User: An acidic side chain in a field of arginines is what stands out on this target, and I want to know what a nanobody needs in order to sit over it. The target is the UPF0102 protein ENP46_16745 from Chloroflexota. Here are the two chains, each numbered straight along the sequence shown, not by an antibody scheme.

Target: MMDRRRLGTAGERLAARYLEGQGYRVLARNVRLPPWGEIDLVAERDGTLVLVEVRVRRGHAFGGALASIGPTKRTRMLRTALAYLATLGDAAPPARIDLVAVTLDRAGRPVHIIHITNAVEAE

Starting nanobody: QVQLQESGGGLVQAGESLRLSCAASGGTFSRYAMGWFRQAPGKEREFVASITPTGGAQYAMDFVKGRFTISRDNSKNTLYLQMNSLKPEDTAVYYCAARRAGYLSDREELYDYWGQGTQVTVSS

In silico complex, binder last:
Amino acid sequence: MMDRRRLGTAGERLAARYLEGQGYRVLARNVRLPPWGEIDLVAERDGTLVLVEVRVRRGHAFGGALASIGPTKRTRMLRTALAYLATLGDAAPPARIDLVAVTLDRAGRPVHIIHITNAVEAE
Amino acid sequence: QVQLQESGGGLVQAGESLRLSCAASGGTFSRYAMGWFRQAPGKEREFVASITPTGGAQYAMDFVKGRFTISRDNSKNTLYLQMNSLKPEDTAVYYCAARRAGYLSDREELYDYWGQGTQVTVSS
């Protein structure tokens, strides 16, 4: 049985591969922004920087609830993204926050991958 | 145009520390994302760490987390890699690299300028 750390790492690799298959260029993984948090993947397409949250679960049911984001998590994701963009200085490109939800079977194979663009927007 | 020169490599024993430096010339250092890569004998070059213009950092997950710290001093046009608790597996040529874009990448093909490398050898 895969532990939570290995499950998360496997899910992030699958999410990166999925995004590349969709025409994104995956630039970086596991970008840490203490004290705010971590960005799981950083990708780019068409001049837009895409900051990606990856969620992973085992099972065979569709993971619709896996793709929903509560208010506390939404705020933390936004703060982390803004912190990252601030480190870029004046040359920060247009950016958005996406969610990729990965459901794995017991063997660690992907059952479903859901990609939600603009999963978190600043108000 | 940026030229990069690494220094600070050498022979050390396992468990010891080294600090690598990378001096940049060309006047635009403060706008670049910078990175460290390494290449062990017979292996492909691999990502170690990268840093944004103002200090946001990314590290290779599997082998450097917690032991290596990337930093930069924009007033001195210098990039650093502090390497602690060194292991024989860390033996490699370490390369400094610069990316014209200011945002991070762990992909070597996205870096525009490269240093000549500095050898780090860790004996057991």
């Amino acid at each position: 049985m895969m532990d939570r750390r290995r499950l998360g790492t496997a899910g992030e690799r699958l999410a990166a591969r999925y995004l590349e298959g969709q025409g994104y260029r995956v630039l970086a993984r596991n970008v840490r922004l203490p004290p705010w948090g971590e960005i799981d993947l950083v990708a780019e397409r068409d001049g837009t920087l895409v900051l990606v949250e990856v969620r992973v679960r085992r099972g065979h049911a569709f993971g619709g609830a896996l793709a929903s984001i509560g208010p506390t998590k939404r705020t933390r994701m936004l703060r982390t993204a803004l912190a990252y963009l601030a480190t870029l200085g004046d040359a920060a490109p247009p950016a958005r926050i996406d969610l990729v939800a990965v459901t794995l079977d017991r063997a660690g194979r992907p059952v479903h991958i859901i990609h939600i663009t603009n999963a978190v927007e600043a108000e | 145009q940026v030229q990069l020169q690494e220094s600070g490599g050498g022979l050390v024993q396992a468990g010891e520390s080294l600090r690598l430096s990378c001096a940049a010339s060309g006047g635009t250092f403060s706008r670049y994302a910078m990175g460290w890569f390494r290449q062990a004998p017979g292996k492909e070059r691999e990502f170690v760490a990268s840093i944004t213009p103002t200090g946001g950092a990314q590290y290779a997950m599997d082998f450097v987390k917690g032991r290596f710290t990337i930093s930069r001093d924009n007033s001195k046009n210098t990039l650093y890699l502090q390497m602690n608790s060194l292991k024989p597996e860390d033996t490699a040529v370490y390369y400094c690299a610069a990316r014209r874009a200011g945002y991070l990448s762990d992909r070597e093909e996205l870096y525009d300028y490269w240093g000549q490398g500095t050898q780090v050898t860790v004996s057991s």

Expert: The acid is the target's Glu20, on a helix, with the target's Arg25, Arg29 and Arg32 on strands nearby. In the starting model, the binder's CDR3 runs along the strand around the target's Leu27, while its CDR2 meets the helix end at the target's Thr87 and Leu88. Everything here, the structures and the verdicts on binding alike, is computed; no assay stands behind it.

User: Start at that acid, with the starting design as the reference. Binder Arg107, in CDR3, forms a salt bridge with Glu20, and its side chain hydrogen-bonds to the backbone of Val26 and lies against Leu27. If R107Y were adopted, would it be worth keeping for binding purposes?

Expert: No, binding is predicted to decline with it, so the reference stays. The model finds no arrangement of Tyr107 it can trust, so new contacts can't be read. A likely reason is charge: tyrosine is neutral and can't replace arginine's salt bridge to Glu20.

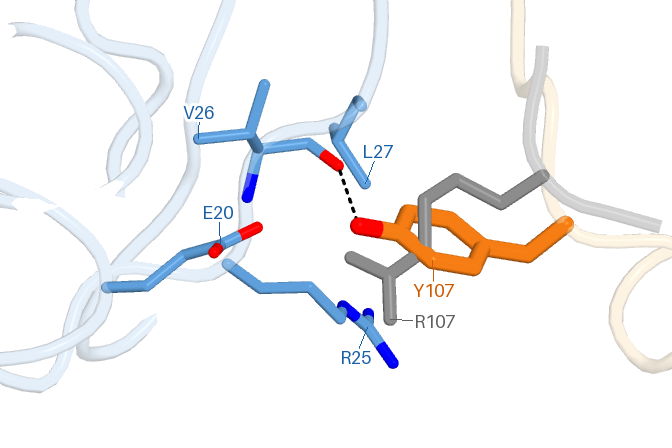
R107Y, with the old side chain in gray, the new one in orange and the target's Glu20, Arg25, Val26 and Leu27 in blue. Here and below, any dashes link polar atoms that lie close in one sampled model; the text follows the consensus of the predictions, so the two can differ.

User: Now CDR2, with two swaps at once, T54P and A57L. Binder Thr54 pairs backbone to backbone with the target's Thr87, and its side chain also hydrogen-bonds to that residue's backbone. Binder Ala57 only grazes Arg32. Describe the binding consequence.

Expert: Decline, by prediction, and the reference is unchanged. Neither new residue settles into a reliable position. Proline has no hydroxyl to replace threonine's hydrogen bond, which may contribute, but leucine is also bulkier than alanine, and this double mutant can't separate the two.

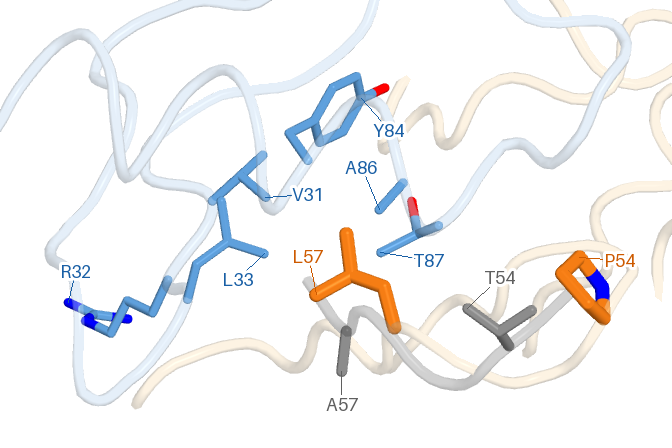
T54P and A57L, with the target's Val31, Arg32, Leu33, Tyr84, Ala86 and Thr87.

User: Back in CDR3, binder Tyr103 lies on a greasy patch made by the target's Leu27, Leu49, Leu88 and Pro93, and hydrogen-bonds to Glu44. Evaluate how Y103K affects this binder compared with the reference.

Expert: It probably underperforms the reference, on the model's prediction, and is not carried forward. No dependable placement emerges for Lys103. Lysine could in principle pair with Glu44, but its charge probably suits the surrounding leucines and proline poorly.

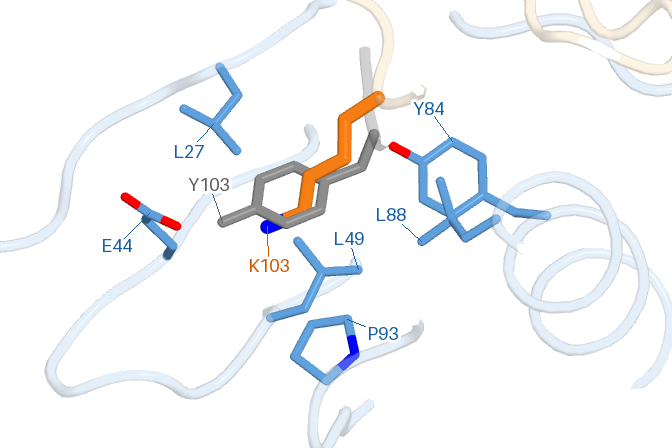
Y103K, with the target's Leu27, Glu44, Leu49, Tyr84, Leu88 and Pro93.

User: Binder Thr52, in CDR2, hydrogen-bonds through its side chain to both the backbone and the side chain of the target's Thr87, and touches Leu88 as well. Does the T52V mutant lose or gain affinity relative to the reference?

Expert: It is predicted to lose affinity, so Thr52 stays. The model is unsure where Val52 goes. Valine is close to threonine in size but lacks the hydroxyl, so the lost hydrogen bonds are the likely cost.

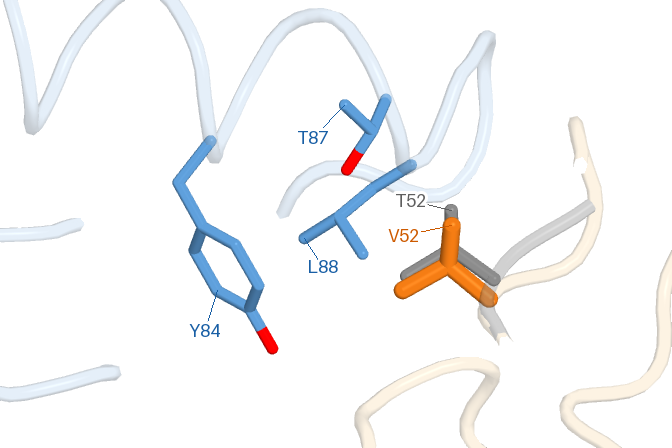
T52V, with the target's Tyr84, Thr87 and Leu88.

User: Next, a pair at opposite ends of the interface: G56N in CDR2 and L110Y in CDR3. Binder Gly56 hardly meets Thr87, and binder Leu110 rests on Arg25. Imagine a version that differs from the reference only by these two swaps. How would its affinity compare?

Expert: Much higher than the reference, by prediction, so both swaps are carried forward. Asn56 now sits against Thr87, and Tyr110 covers Leu27 as well as Arg25. Elsewhere, binder Pro53 reaches Leu88, Tyr103 also lies against Glu44, and the side chain of Gln58 moves its hydrogen bond from the backbone of Arg29 to that of Arg32, while Leu104 loses Val31. A polar aromatic ring may suit an arginine better than leucine does, but the pair alone can't say which swap matters.

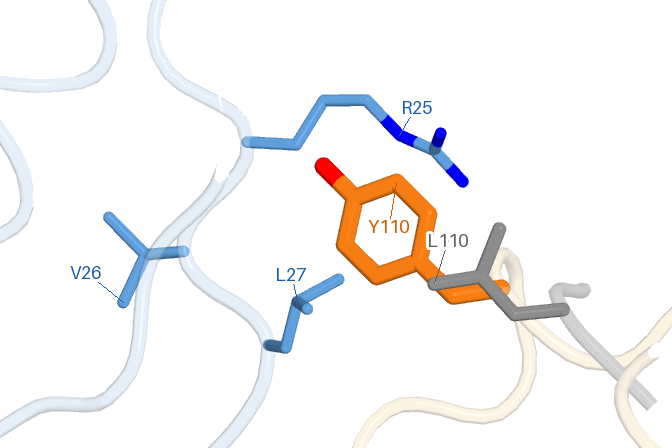
L110Y, with the target's Arg25, Val26 and Leu27.

User: With Asn56 and Tyr110 in the reference, return to binder Thr52, whose side chain still hydrogen-bonds to the backbone of Thr87 and touches Leu88. Is binding lower or higher after T52I?

Expert: Lower, and by a wide margin in the prediction; the reference holds. Ile52 gets no trustworthy pose. As with valine, the missing hydroxyl is the likely problem, since a purely greasy side chain can't make threonine's hydrogen bond.

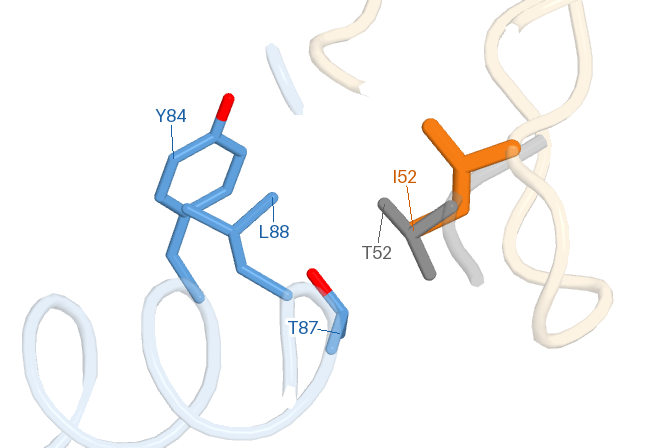
T52I, with the target's Tyr84, Thr87 and Leu88.

User: Binder Thr54 still makes its backbone pairing and its side-chain hydrogen bond to the backbone of Thr87. If T54D were adopted on its own, would it be worth keeping?

Expert: No, binding is expected to decline sharply with it, and Thr54 remains. The model can't place Asp54 with any certainty. Aspartate puts a negative charge where a small neutral hydroxyl sat, and that charge may be hard to accommodate against Thr87.

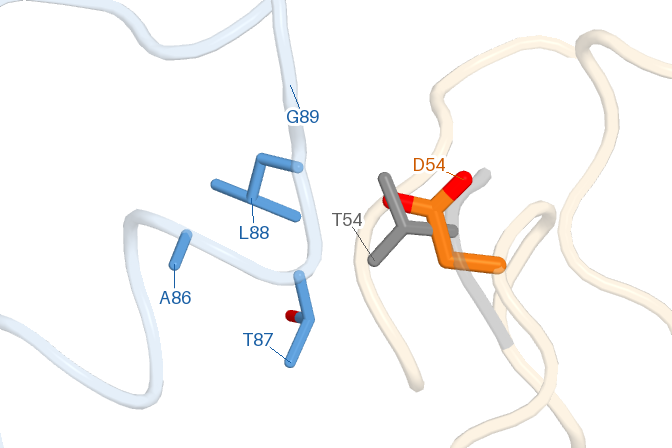
T54D, with the target's Ala86, Thr87, Leu88 and Gly89.

User: Consider N56G, which puts the original glycine back while keeping Tyr110. Binder Asn56 lies against Thr87. A verdict on the consequence?

Expert: Improvement, as predicted, so Gly56 is back in the reference. Gly56 hardly meets Thr87, and binder Pro53 gives up Leu88, so the contacts don't explain the gain. The result does clarify the earlier pair: this reference differs from the starting design only by L110Y, so the predicted advantage over the start belongs to that swap, not to Asn56.

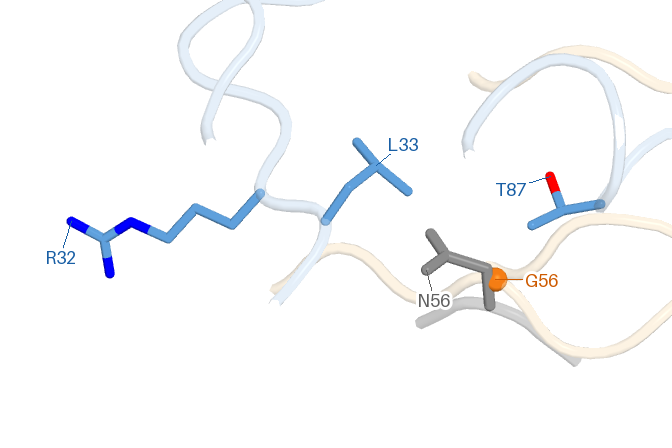
N56G, with the target's Arg32, Leu33 and Thr87.

User: Binder Thr52 again, hydrogen-bonding through its side chain to the backbone and side chain of Thr87 and touching Leu88. How does T52L compare with the reference?

Expert: It probably underperforms the reference, and the predicted loss is large, so the swap is dropped. Leu52 has no firm position in the model. Leucine, like valine and isoleucine, has no hydroxyl to hydrogen-bond with Thr87, which is the likeliest common cause.

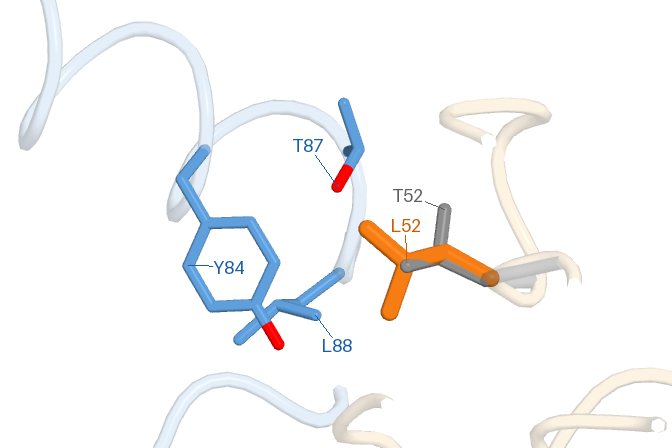
T52L, laid onto the earlier design's pose, with the target's Tyr84, Thr87 and Leu88.

User: What about a side chain that does carry a hydroxyl? Take T52Y together with L104Y. Binder Thr52 has the contacts just described, while binder Leu104, in CDR3, hydrogen-bonds through its backbone to Tyr84 and lies against that residue. Does the double mutant lose or gain affinity?

Expert: It loses affinity, heavily, according to the prediction, and the reference stands. Neither tyrosine is placed with confidence. Both are much larger than the residues they replace, so crowding is plausible, though the blame can't be divided between them.

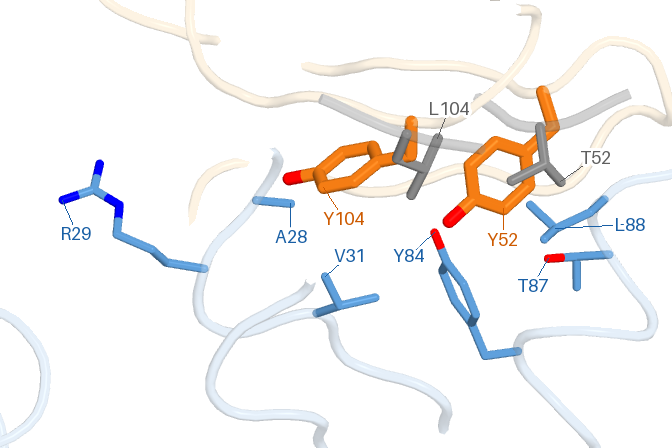
T52Y and L104Y, with the target's Ala28, Arg29, Val31, Tyr84, Thr87 and Leu88.

User: Then go the other way at that CDR3 position. Leu104 holds Tyr84 by its backbone hydrogen bond and its side chain. Imagine a version with only L104G. How would its affinity compare?

Expert: Far lower than the reference, by prediction, so Leu104 is kept. Gly104 merely brushes Leu27 and Tyr84. Binder Arg99 picks up a salt bridge with Glu44, but that evidently doesn't compensate. Glycine has no side chain to cover Tyr84, which probably accounts for some of the loss.

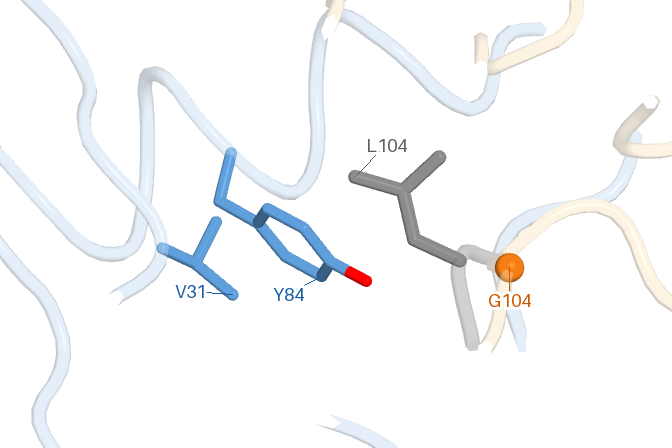
L104G, with the target's Val31 and Tyr84.

User: Binder Arg99, in CDR3, sits near the target's Arg25, like charge beside like charge, with no favorable contact of its own in the reference. Is binding lower or higher after R99K?

Expert: Lower, and the predicted drop is large; Arg99 stays. Lys99 keeps no lasting contact with the target. The swap preserves the positive charge, so charge alone doesn't account for the result, and the contacts don't explain so large a loss.

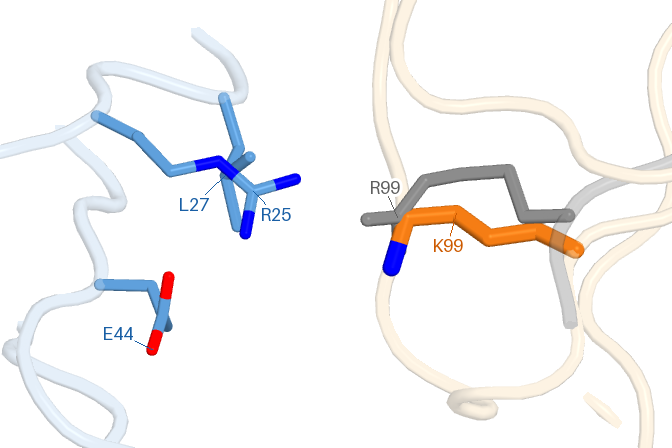
R99K, with the target's Arg25, Leu27 and Glu44.

User: Binder Tyr103 now lies against Leu27, Glu44, Leu49, Tyr84, Leu88 and Pro93. If Y103P were adopted, would it be worth keeping?

Expert: Yes, binding is predicted to improve with it, and Pro103 joins the reference. Pro103 touches fewer residues, just Leu49, Leu88 and Pro93. Elsewhere, binder Arg31 in CDR1 hydrogen-bonds through its side chain to the backbone of Asp90 and lies against Ala91, and Pro53 meets Leu88 again. Proline is compact, uncharged and greasy, which plausibly suits this patch, where charged lysine did not.

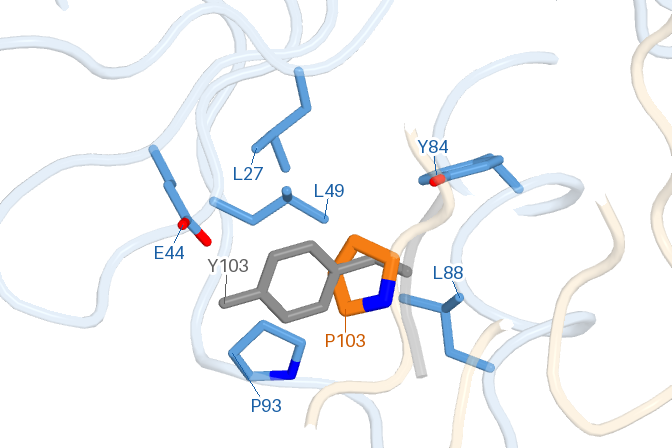
Y103P, with the target's Leu27, Glu44, Leu49, Tyr84, Leu88 and Pro93.

User: Look again at binder Tyr110, resting on Arg25 and Leu27. Describe the binding consequence of Y110N.

Expert: None, or close to it, in the prediction, so the reference keeps Tyr110. Asn110 still touches Arg25 and Leu27, and its side chain adds a hydrogen bond to the backbone of Val26. Gln58 hydrogen-bonds to the backbone of Arg32, and Arg107 touches Val26. Tyrosine and asparagine are both polar, unlike the original leucine, which may be why either serves beside Arg25.

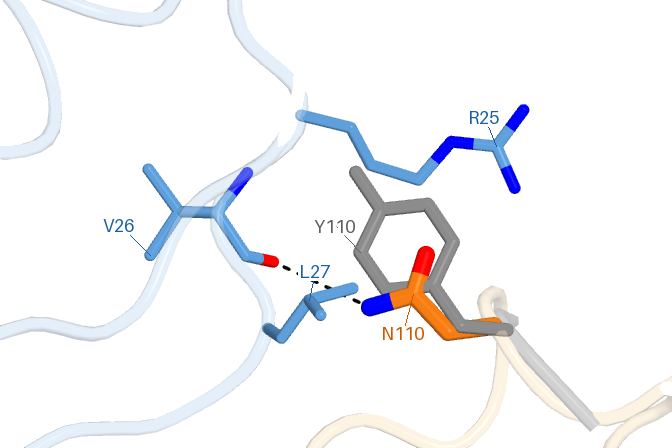
Y110N, with the target's Arg25, Val26 and Leu27.

User: Now R31S with P53E. Binder Arg31 hydrogen-bonds to the backbone of Asp90 and touches Ala91; binder Pro53, in CDR2, rests on Leu88. How does the double mutant compare with the reference?

Expert: It probably underperforms the reference, by a large predicted margin, and neither swap is kept. Both new residues lack a believable pose. Serine is too short to replace arginine's reach, and glutamate sets a charge beside greasy Leu88; either could hurt, and the pair doesn't show which does.

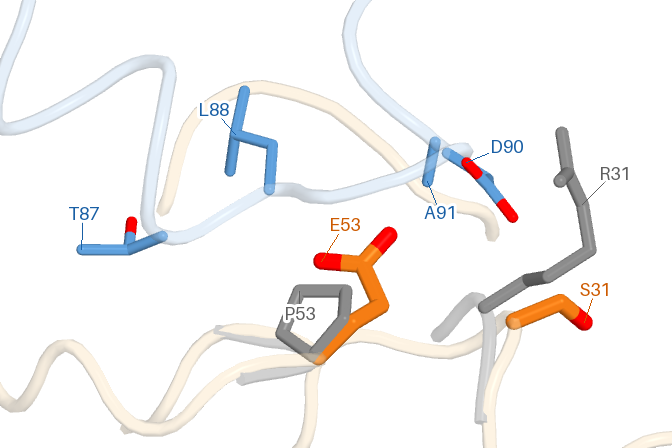
R31S and P53E, laid onto the earlier design's pose, with the target's Thr87, Leu88, Asp90 and Ala91.

User: Binder Gly102, in CDR3, only skims Leu88 and Ala91. Does G102Y lose or gain affinity?

Expert: It is predicted to lose a great deal of affinity, so Gly102 remains. The model reaches no settled pose for Tyr102. The likely reason is size: a large ring replaces a residue with no side chain, close to the target.

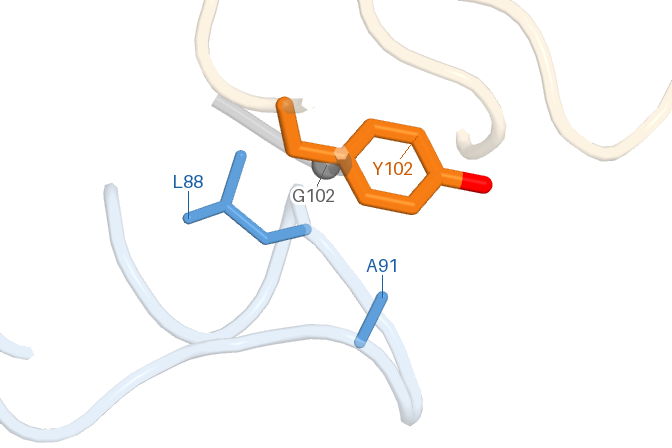
G102Y, with the target's Leu88 and Ala91.

User: Which design stands best overall, and what does this target want from a binder?

Expert: The best is the starting design with L110Y and Y103P, predicted to bind far better than the start.

Final nanobody: QVQLQESGGGLVQAGESLRLSCAASGGTFSRYAMGWFRQAPGKEREFVASITPTGGAQYAMDFVKGRFTISRDNSKNTLYLQMNSLKPEDTAVYYCAARRAGPLSDREEYYDYWGQGTQVTVSS

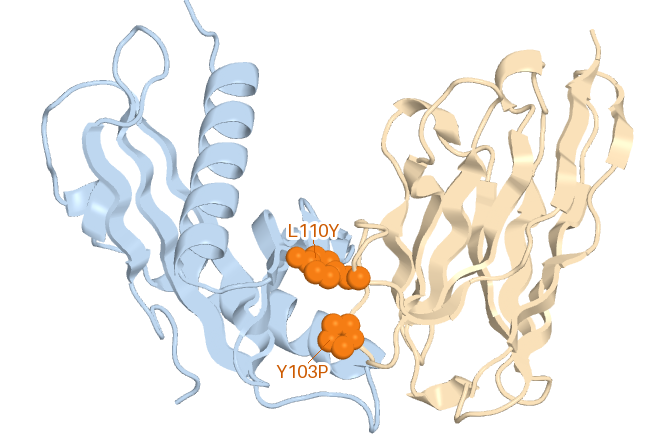
The whole final complex, with the target in pale blue, the binder in pale orange and the side chains that differ from the start as orange spheres.

Expert: At the helix end, the predictions favor threonine at binder positions 52 and 54, both hydrogen-bonding to Thr87. At 52, valine, isoleucine and leucine all fall short, and tyrosine fails alongside L104Y. At 54, aspartate fails alone and proline fails alongside A57L.

Along the strand, they favor arginine at 107 to pair with Glu20, and leucine at 104 to cover Tyr84. Arginine is also preferred to lysine at 99; in the final model it bridges to Glu44 and touches Leu27, despite lying near Arg25. Position 103 wants something uncharged and greasy, with compact proline ahead of tyrosine and lysine behind. Position 110 wants a polar side chain beside Arg25, tyrosine or asparagine over leucine.

Glycine is favored at 56 over asparagine, and at 102 over tyrosine. Arg31 and Pro53 look worth keeping, but they were only changed together, so their separate worth is open. Ser105 and Asp106 hold the strand at Leu27 in the model, though no swap tests them.

What to avoid, then, is trading the Thr87 hydrogen bonds for grease, losing the positive charge opposite Glu20, placing lysine on the greasy patch, or forcing bulk in at 102.